# Fitting a minibinder to the helices and strand edge of LC7

An exposed strand edge offers backbone hydrogen bonds, but water can supply those too. A binder has to pair with that edge while covering the surface beside it, where greasy side chains alternate with small and polar ones. That is the problem posed by this site on dynein regulation protein LC7, from Micromonosporaceae.

Target sequence: MTQQAITTPPRDWGYLLDGLCTVDGISHALAVAGDGLLIAANRDLPGGIVDQLAATASGLASLTTGASTLMNAGGVEHTVVEMAAGVVIVMAIGDGSQLTVLADKRADLGQVMYEMVSLINRAGAVLTPAPRPPLTP

The starting design, an 89-residue minibinder, meets it with one strand and two helices.

Starting sequence: DDLISFIIVFYDDPDDFPSDSDDISDLFRDLRKAFKKFFRKTAKFFESAGDDDDDDDDDDLLDEVIDAFMKALSKAKKLLNALFKELFS

Modelled complex:
């Protein structure tokens, strides 16, 4: 009973994404693997459409990467889609996965993107534990 | 440099509202088809441009790539509108 619950999955994305959704203007957040499969979503995201959101975010990332290749513009770090109903922001995490946020149109996009970068940096630490100094007697 | 931000603003034409949120899976399938077409047209364009001559076809192929990109964007917009309806209704 004791140890196995503590050796949690290597990802605590659900907790991090719930925290991200406390930012004013952010309504939903999800992390998506490079192949379009959902890694995690915030707890309020309806399960019936979460897989479709994950696939849509992956498709957007692929589409903008293709457009950047056509333009010889390099890799795509951020994709921002502004719509009448709101804003979708997709950020590359650097390991092929991505963070997607759905935000209110009134949200401060600068603040939203700053908070997304902060989460990605913390997620990098979780996925790649900080190197320890060499063991000493 | 090595990384860019890609910004898309859908404010020109609100015609792409879904008529009913009947099937997000169909809208997603449409988006996947449009993306495959864009990828295929882009690859064909680069194969033609690699010949490095004054081919008349290069202008036509680029027009086809741009058209496929705009259609993929239209499908993405429609799908996103449907997803937002589901989330906020």
């Amino acid at each position: 009973m004791t140890q196995q619950a503590i050796t949690t999955p290597p990802r605590d994305w659900g907790y991090l994404l719930d925290g991200l959704c406390t930012v004013d203007g952010i309504s939903h957040a999800l992390a998506v693997a490079g192949d379009g499969l959902l890694i995690a979503a915030n707890r309020d995201l309806p399960g019936g459409i979460v897989d479709q959101l994950a696939a849509t975010a992956s498709g957007l990332a692929s589409l903008t990467t293709g457009a950047s290749t056509l333009m010889n513009a390099g890799g795509v770090e951020h994709t921002v889609v502004e719509m009448a109903a709101g804003v979708v922001i997709v950020m590359a995490i650097g390991d092929g996965s991505q963070l997607t946020v759905l935000a209110d149109k009134r949200a401060d996009l600068g603040q939203v993107m700053y908070e997304m970068v902060s989460l990605i940096n913390r997620a990098g630490a979780v996925l790649t534990p900080a190197p320890r100094p060499p063991l000493t007697p | 440099d090595d990384l860019i931000s890609f910004i898309i603003v859908f404010y020109d034409d609100p015609d792409d509202f879904p008529s009913d949120s009947d099937d997000i899976s169909d809208l997603f399938r449409d988006l996947r088809k449009a993306f495959k077409k864009f990828f295929r047209k882009t690859a064909k364009f680069f194969e033609s441009a690699g010949d490095d001559d004054d081919d008349d076809d290069d202008d036509d192929l680029l027009d086809e790539v741009i058209d496929a990109f705009m259609k993929a964007l239209s499908k993405a917009k429609k799908l996103l509108n449907a997803l937002f309806k589901e989330l906020f209704s």

Nothing here has been measured: every structure and outcome is a computational prediction. Each mutant is compared with the baseline, the best design up to that point.

## The paired strand and its surroundings

The first mutant combines F6W and F69M, and it underperforms in silico. Binder Phe6, on the strand, rests against target Thr64, Ala67 and Met71, while its backbone pairs with target His78 and Val80. Binder Phe69, on the second helix, covers target Leu63 and Ala67. The mutant cannot be placed reliably on the target. A bulkier indole could crowd this shared patch, or a flexible methionine could cover it poorly.

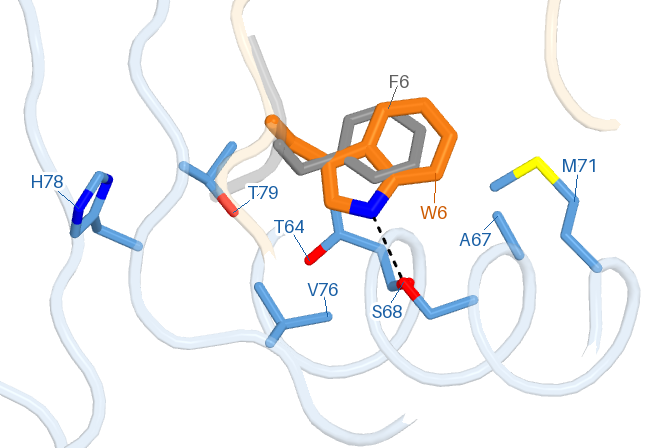
F6W near target Thr64, Ala67 and Met71, with the old side chain gray, the new one orange and target residues blue. Only one of the repeated predictions is pictured each time, with dashes for its possible hydrogen bonds; the text goes by what most predictions agree on, which may be fewer bonds.

With F10M and F84I, predicted affinity falls. Both phenylalanines touch target Met83: Phe10 from the binder's strand, and Phe84 from its second helix, where it also reaches target Ala85, Gly86, Val88 and Leu102. No dependable complex emerges, perhaps because the smaller replacements leave this hydrophobic patch underfilled.

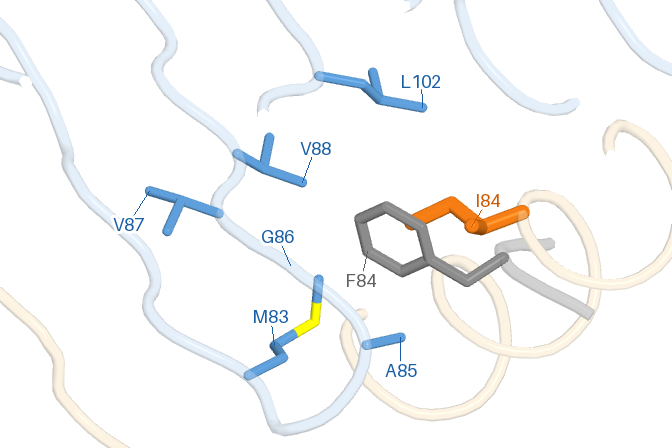
F84I beside target Met83, Val88 and Leu102.

Pairing S5G with F84I also ranks lower. Binder Ser5 hydrogen-bonds to target His78, which a glycine has no side chain to do, and again the binding arrangement is uncertain. The recurrence of F84I casts suspicion on trading a broad ring for a short, branched side chain, though that substitution is never tested alone.

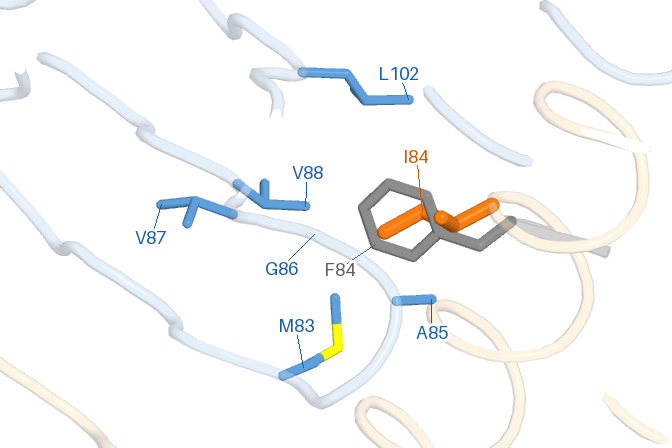
F84I with target Met83, Ala85, Gly86 and Val88.

## The target helix from Leu63 to Leu70, and the loop beyond

I4A with F46Q leaves the ranking about where it was. Binder Ala4 gives up isoleucine's packing against target Ala73 and Val76 but keeps the backbone bonds to target Gly75 and Glu77. On the binder's first helix, Gln46 only grazes target Leu70, where phenylalanine covered both it and Thr69. Binder Phe6 picks up target Ser68. The lost side-chain contacts seem dispensable, and the baseline stays.

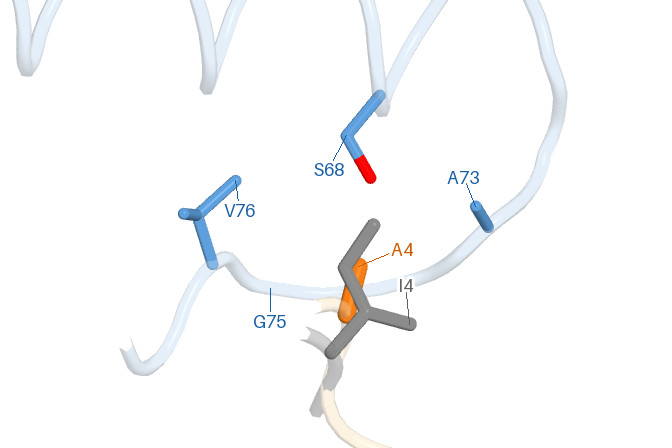
I4A near target Ala73, Gly75 and Val76.

Predicted affinity holds steady for F69W and N81V. Binder Trp69 still covers target Leu63 and Ala67 and adds a hydrogen bond to the Leu63 backbone. Binder Val81, on the second helix, makes less contact with target Met83 than asparagine did. A larger aromatic evidently fits at binder position 69, without a net gain in this pairing.

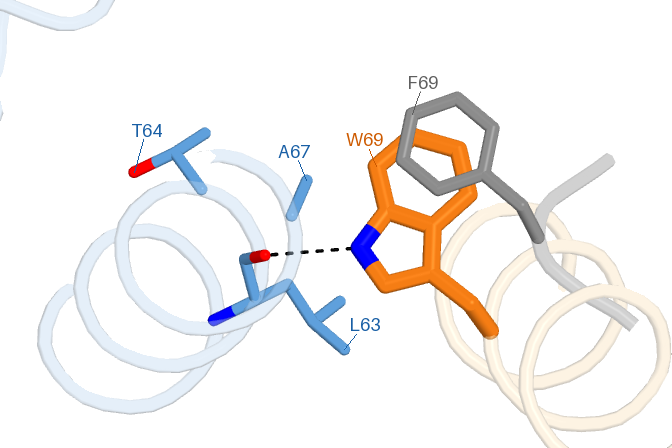
F69W alongside target Leu63, Thr64 and Ala67.

F69M together with A76G is expected to hurt. Binder Ala76 only brushes target Leu60, but glycine tends to loosen a helix, and Met69 removes the binder's ring over target Leu63 and Ala67. The model finds no convincing placement. Both methionine mutants lose ground while tryptophan is tolerated, which hints that this position prefers an aromatic.

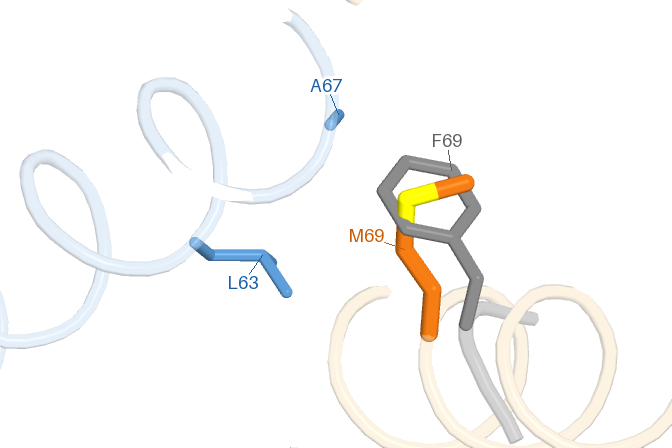
F69M next to target Leu63 and Ala67.

## The strand edge, Ile49 and the neighborhood of Ser62

The mutant carrying I7H and L87I outperforms the baseline in silico. On the binder's strand, His7 lies against target Val80, which isoleucine hardly reached. At the end of the second helix, binder Ile87 keeps leucine's contacts with target Leu45 and Ile49 but lets go of His28. Binder Phe6 also gains target Ser68. Fuller coverage of the target strand may explain the improvement, and both substitutions carry forward.

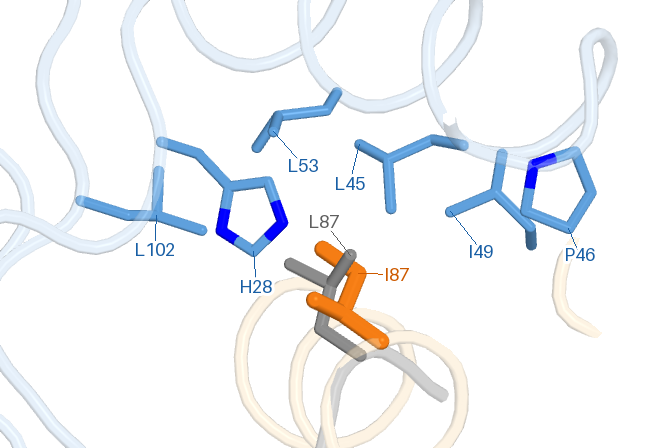
L87I among target His28, Leu45, Ile49 and Leu102.

S5G and F35N bring a large rise in predicted affinity. Binder Gly5 loses the hydrogen bond to target His78 and nearly all contact with it. On the first helix, binder Phe35 lay over target Gly59 and Leu63, whereas Asn35 hydrogen-bonds to the Gly59 backbone. Glycine leaves a helix backbone accessible, so a compact amide may suit this spot better than a ring. Elsewhere, binder Leu83 gains target Thr56 and binder Ile87 gains target Leu102. The pair enters the baseline and shares the credit.

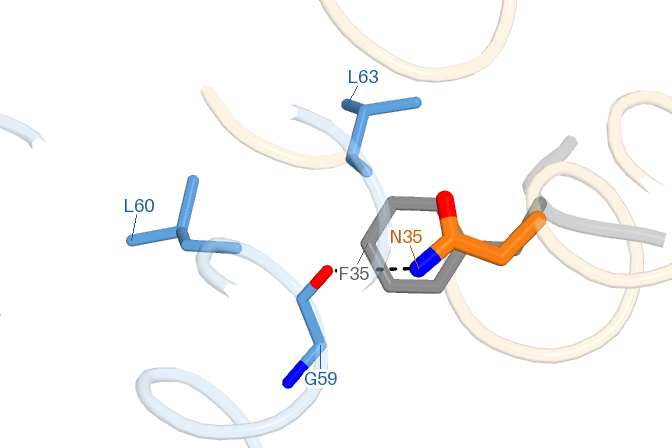
F35N by target Gly59, Leu60 and Leu63.

Combining F6Y with F39E ranks lower. Binder Tyr6 keeps the strand pairing and hydrogen-bonds to target Ser68, but loses phenylalanine's packing against target Ala67 and Thr79. On the first helix, binder Phe39 covered target Ser62 and Gly66, while Glu39 makes no lasting contact. The new polar bonding apparently cannot repay the lost coverage.

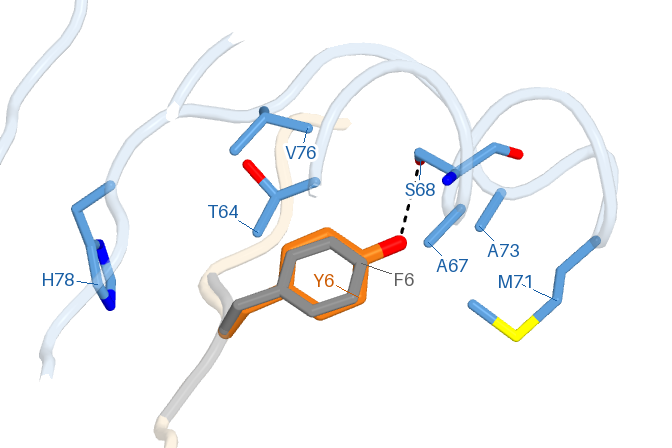
F6Y amid target Thr64, Ala67, Ser68 and Met71.

F39H with N81L is expected to help. Binder His39 replaces phenylalanine's packing with hydrogen bonds to the side chain and backbone of target Ser62. Unlike glutamate, histidine keeps a ring, and it can donate a hydrogen bond to a backbone carbonyl. Binder Leu81 touches target Met83 as asparagine did, plausibly offering methionine a more compatible, nonpolar neighbor. Both join the baseline.

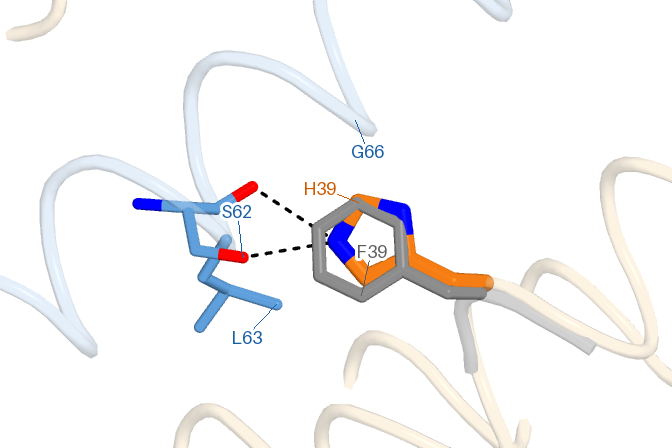
F39H facing target Ser62, Leu63 and Gly66.

## The groove between target Thr56 and Met83

Predicted affinity drops with L80M and L83R, both on the binder's second helix. Binder Leu80 spans target Thr56, Leu60, Val81 and Met83, of which methionine retains only Thr56 and Val81. Binder Arg83 hydrogen-bonds to target Gln52 and still touches Ile49, but abandons Leu53 and Thr56. Other contacts shift both ways, and the likely cost is a less complete hydrophobic seal.

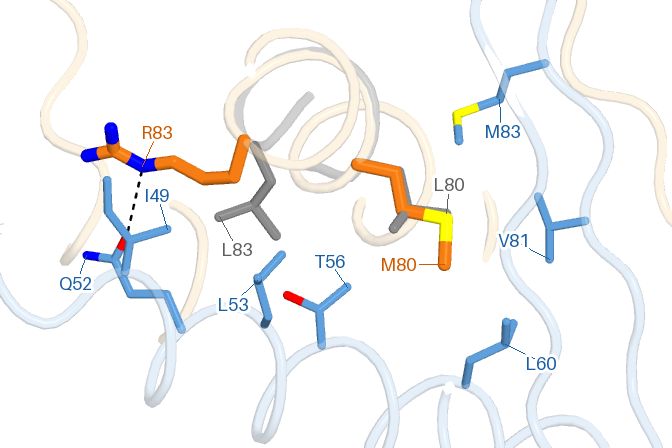
L80M and L83R with target Ile49, Gln52, Thr56, Leu60 and Met83.

The F46P and L80V mutant underperforms in silico. The shorter binder Val80 reaches only target Met83. Binder Pro46 loses target Thr69 and Leu70, although binder Thr42 now meets Leu70. Since glutamine was tolerated at position 46, the likelier causes are an underfilled groove or proline distorting the binder's helix.

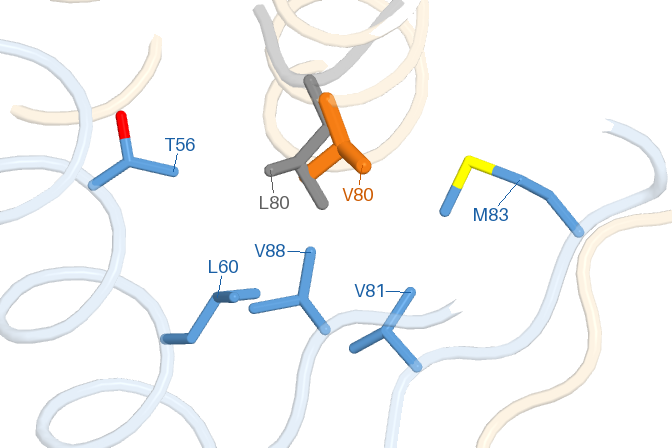
L80V near target Thr56, Leu60, Val81 and Met83.

F10M plus L80F ranks below the baseline. Binder Met10 preserves phenylalanine's contacts with target Val81 and Met83 and its backbone pairing with Glu82. Binder Phe80 adds target Leu53 and Val88 but loses Val81, while binder Leu83 slips off target Thr56 and binder Ile87 off target Leu102. The contacts give no clear explanation, though the ring may displace its neighbors.

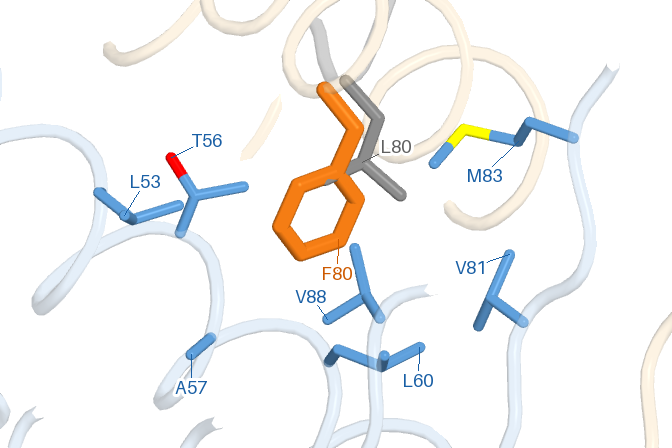
L80F surrounded by target Leu53, Thr56, Leu60, Met83 and Val88.

## The rim and the strand's inner face

D12N and F46M make little difference to predicted affinity. Loop position 12 of the binder skims target Ala84 with or without its charge. Binder Met46 merely grazes target Thr69 and loses Leu70, again suggesting that the ring here contributes little.

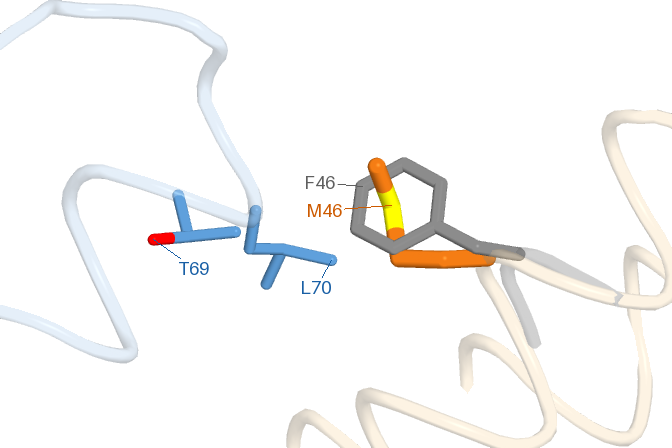
F46M beside target Thr69 and Leu70.

G5A with F46L ranks level with the baseline. Binder Ala5 restores packing against target His78, while binder Leu46 touches target Thr69 and Leu70 only lightly. Binder Ile4 and Thr42 gain target Val76 and Leu70, respectively, possibly offsetting the loss. Neither substitution is kept.

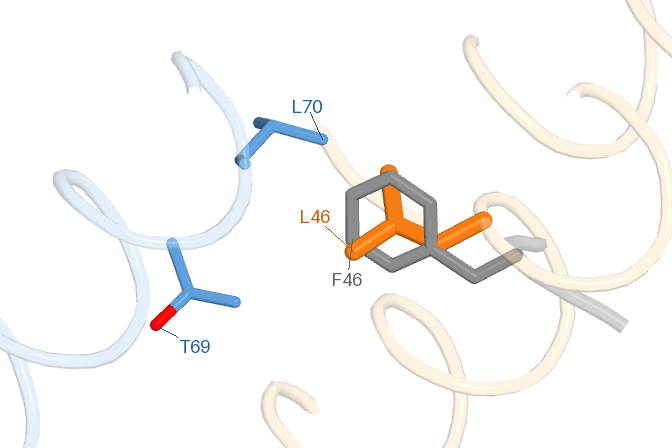
F46L beside target Thr69 and Leu70.

With I8F and L31F, predicted affinity rises. Binder Phe8 keeps the backbone bonds to target Val80 and Glu82, but its side chain lies against target Thr64 and Thr79 instead of Val81. On the first helix, binder Leu31 scarcely met target Thr56, whereas Phe31 settles over target Gly59. Flat rings may fill the space left above these small residues. Both substitutions are adopted.

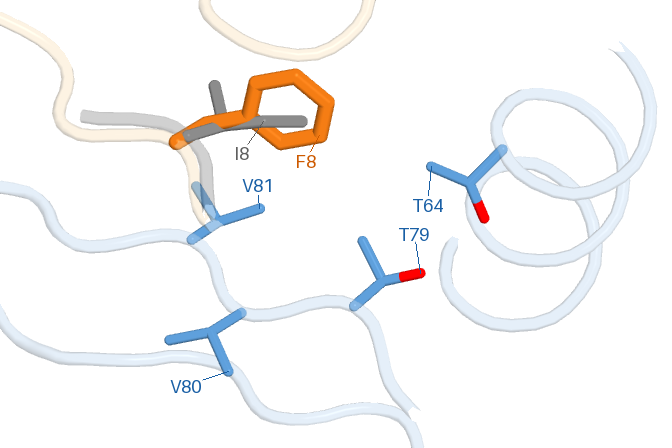
I8F with target Thr64, Thr79, Val80 and Val81.

The ranking is essentially unchanged by D2P and L62F. Near the binder's N-terminus, proline only skirts target Gly74 and Gly75, much as aspartate did. On the second helix, binder Phe62 touches target Leu70 just as leucine did, so the extra bulk finds no new partner.

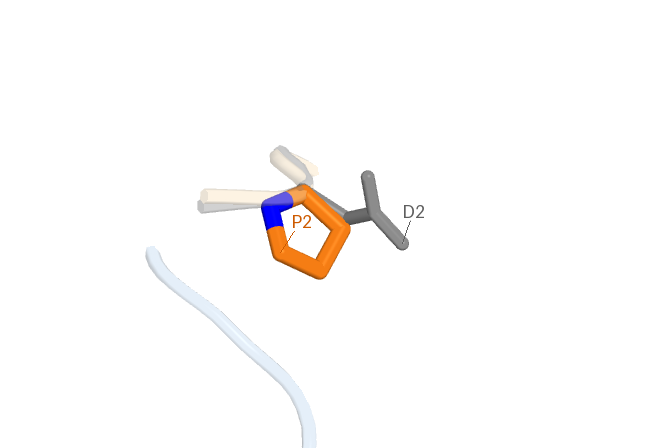
D2P, with no target residue close enough to be drawn.

T42V and F45H, both on the binder's first helix, perform on a par with the baseline in silico. Binder Val42 brushes target Gly66 and Thr69, where threonine had no stable contact. Binder His45 keeps phenylalanine's contact with target Leu70, suggesting that this rim accepts a more polar ring. Neither carries forward.

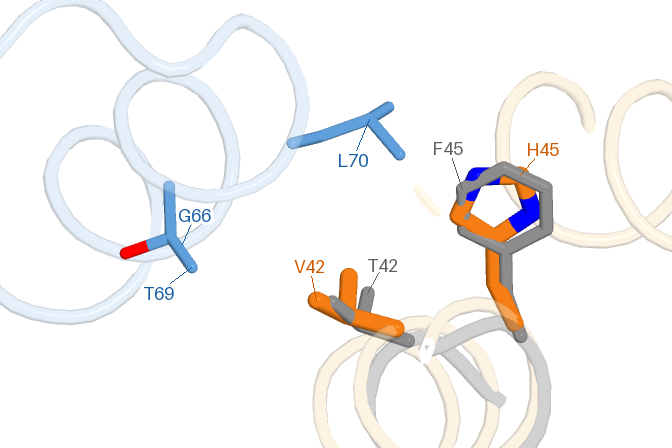
F45H and T42V near target Gly66, Thr69 and Leu70.

## What this target wants from a binder

The best design carries S5G, I7H, I8F, L31F, F35N, F39H, N81L and L87I. It ranks far above the start, with a confidently predicted interface.

Final sequence: DDLIGFHFVFYDDPDDFPSDSDDISDLFRDFRKANKKFHRKTAKFFESAGDDDDDDDDDDLLDEVIDAFMKALSKAKKLLLALFKEIFS

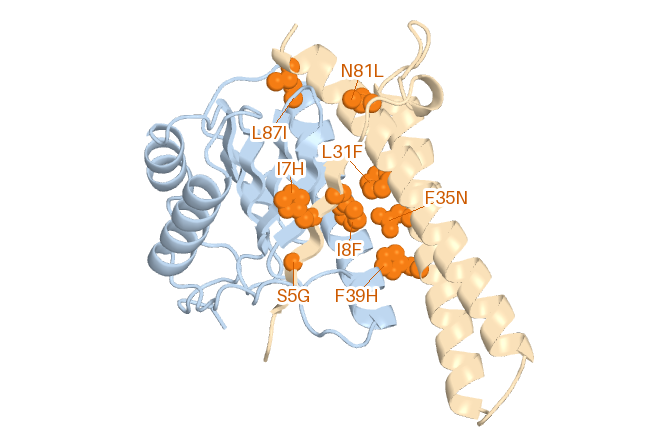
The final complex, with the target pale blue, the binder pale orange and side chains that differ from the start as orange spheres.

Because substitutions came in pairs, individual preferences are inferences. The predictions favor a binder strand whose positions 4, 6, 8 and 10 pair with the target backbone from Gly75 to Glu82. Phenylalanines at binder positions 6, 8 and 10 cover the adjoining surface, and binder His7 lies against target Val80 and, in the final model, hydrogen-bonds to Glu82.

On the binder's first helix, they favor a ring at 31 over target Gly59, with neutral hydrogen bonders nearby: Asn35 for the backbone of target Gly59 and His39 for target Ser62. On the second helix, they favor an aromatic at 69 over target Leu63 and Ala67, leucines at 80, 81 and 83 around target Thr56 and Met83, phenylalanine at 84 against target Val88 and Leu102, and isoleucine at 87 against target Leu45 and Ile49.

Binder positions 2, 12, 42, 45, 46 and 62, and the side chain at 4, appear more forgiving. The predictions argue against enlarging binder Phe6, replacing Leu80, removing the rings at 10, 69 or 84, placing glutamate at 39 or arginine at 83, and putting proline at 46 or glycine at 76 within the helices.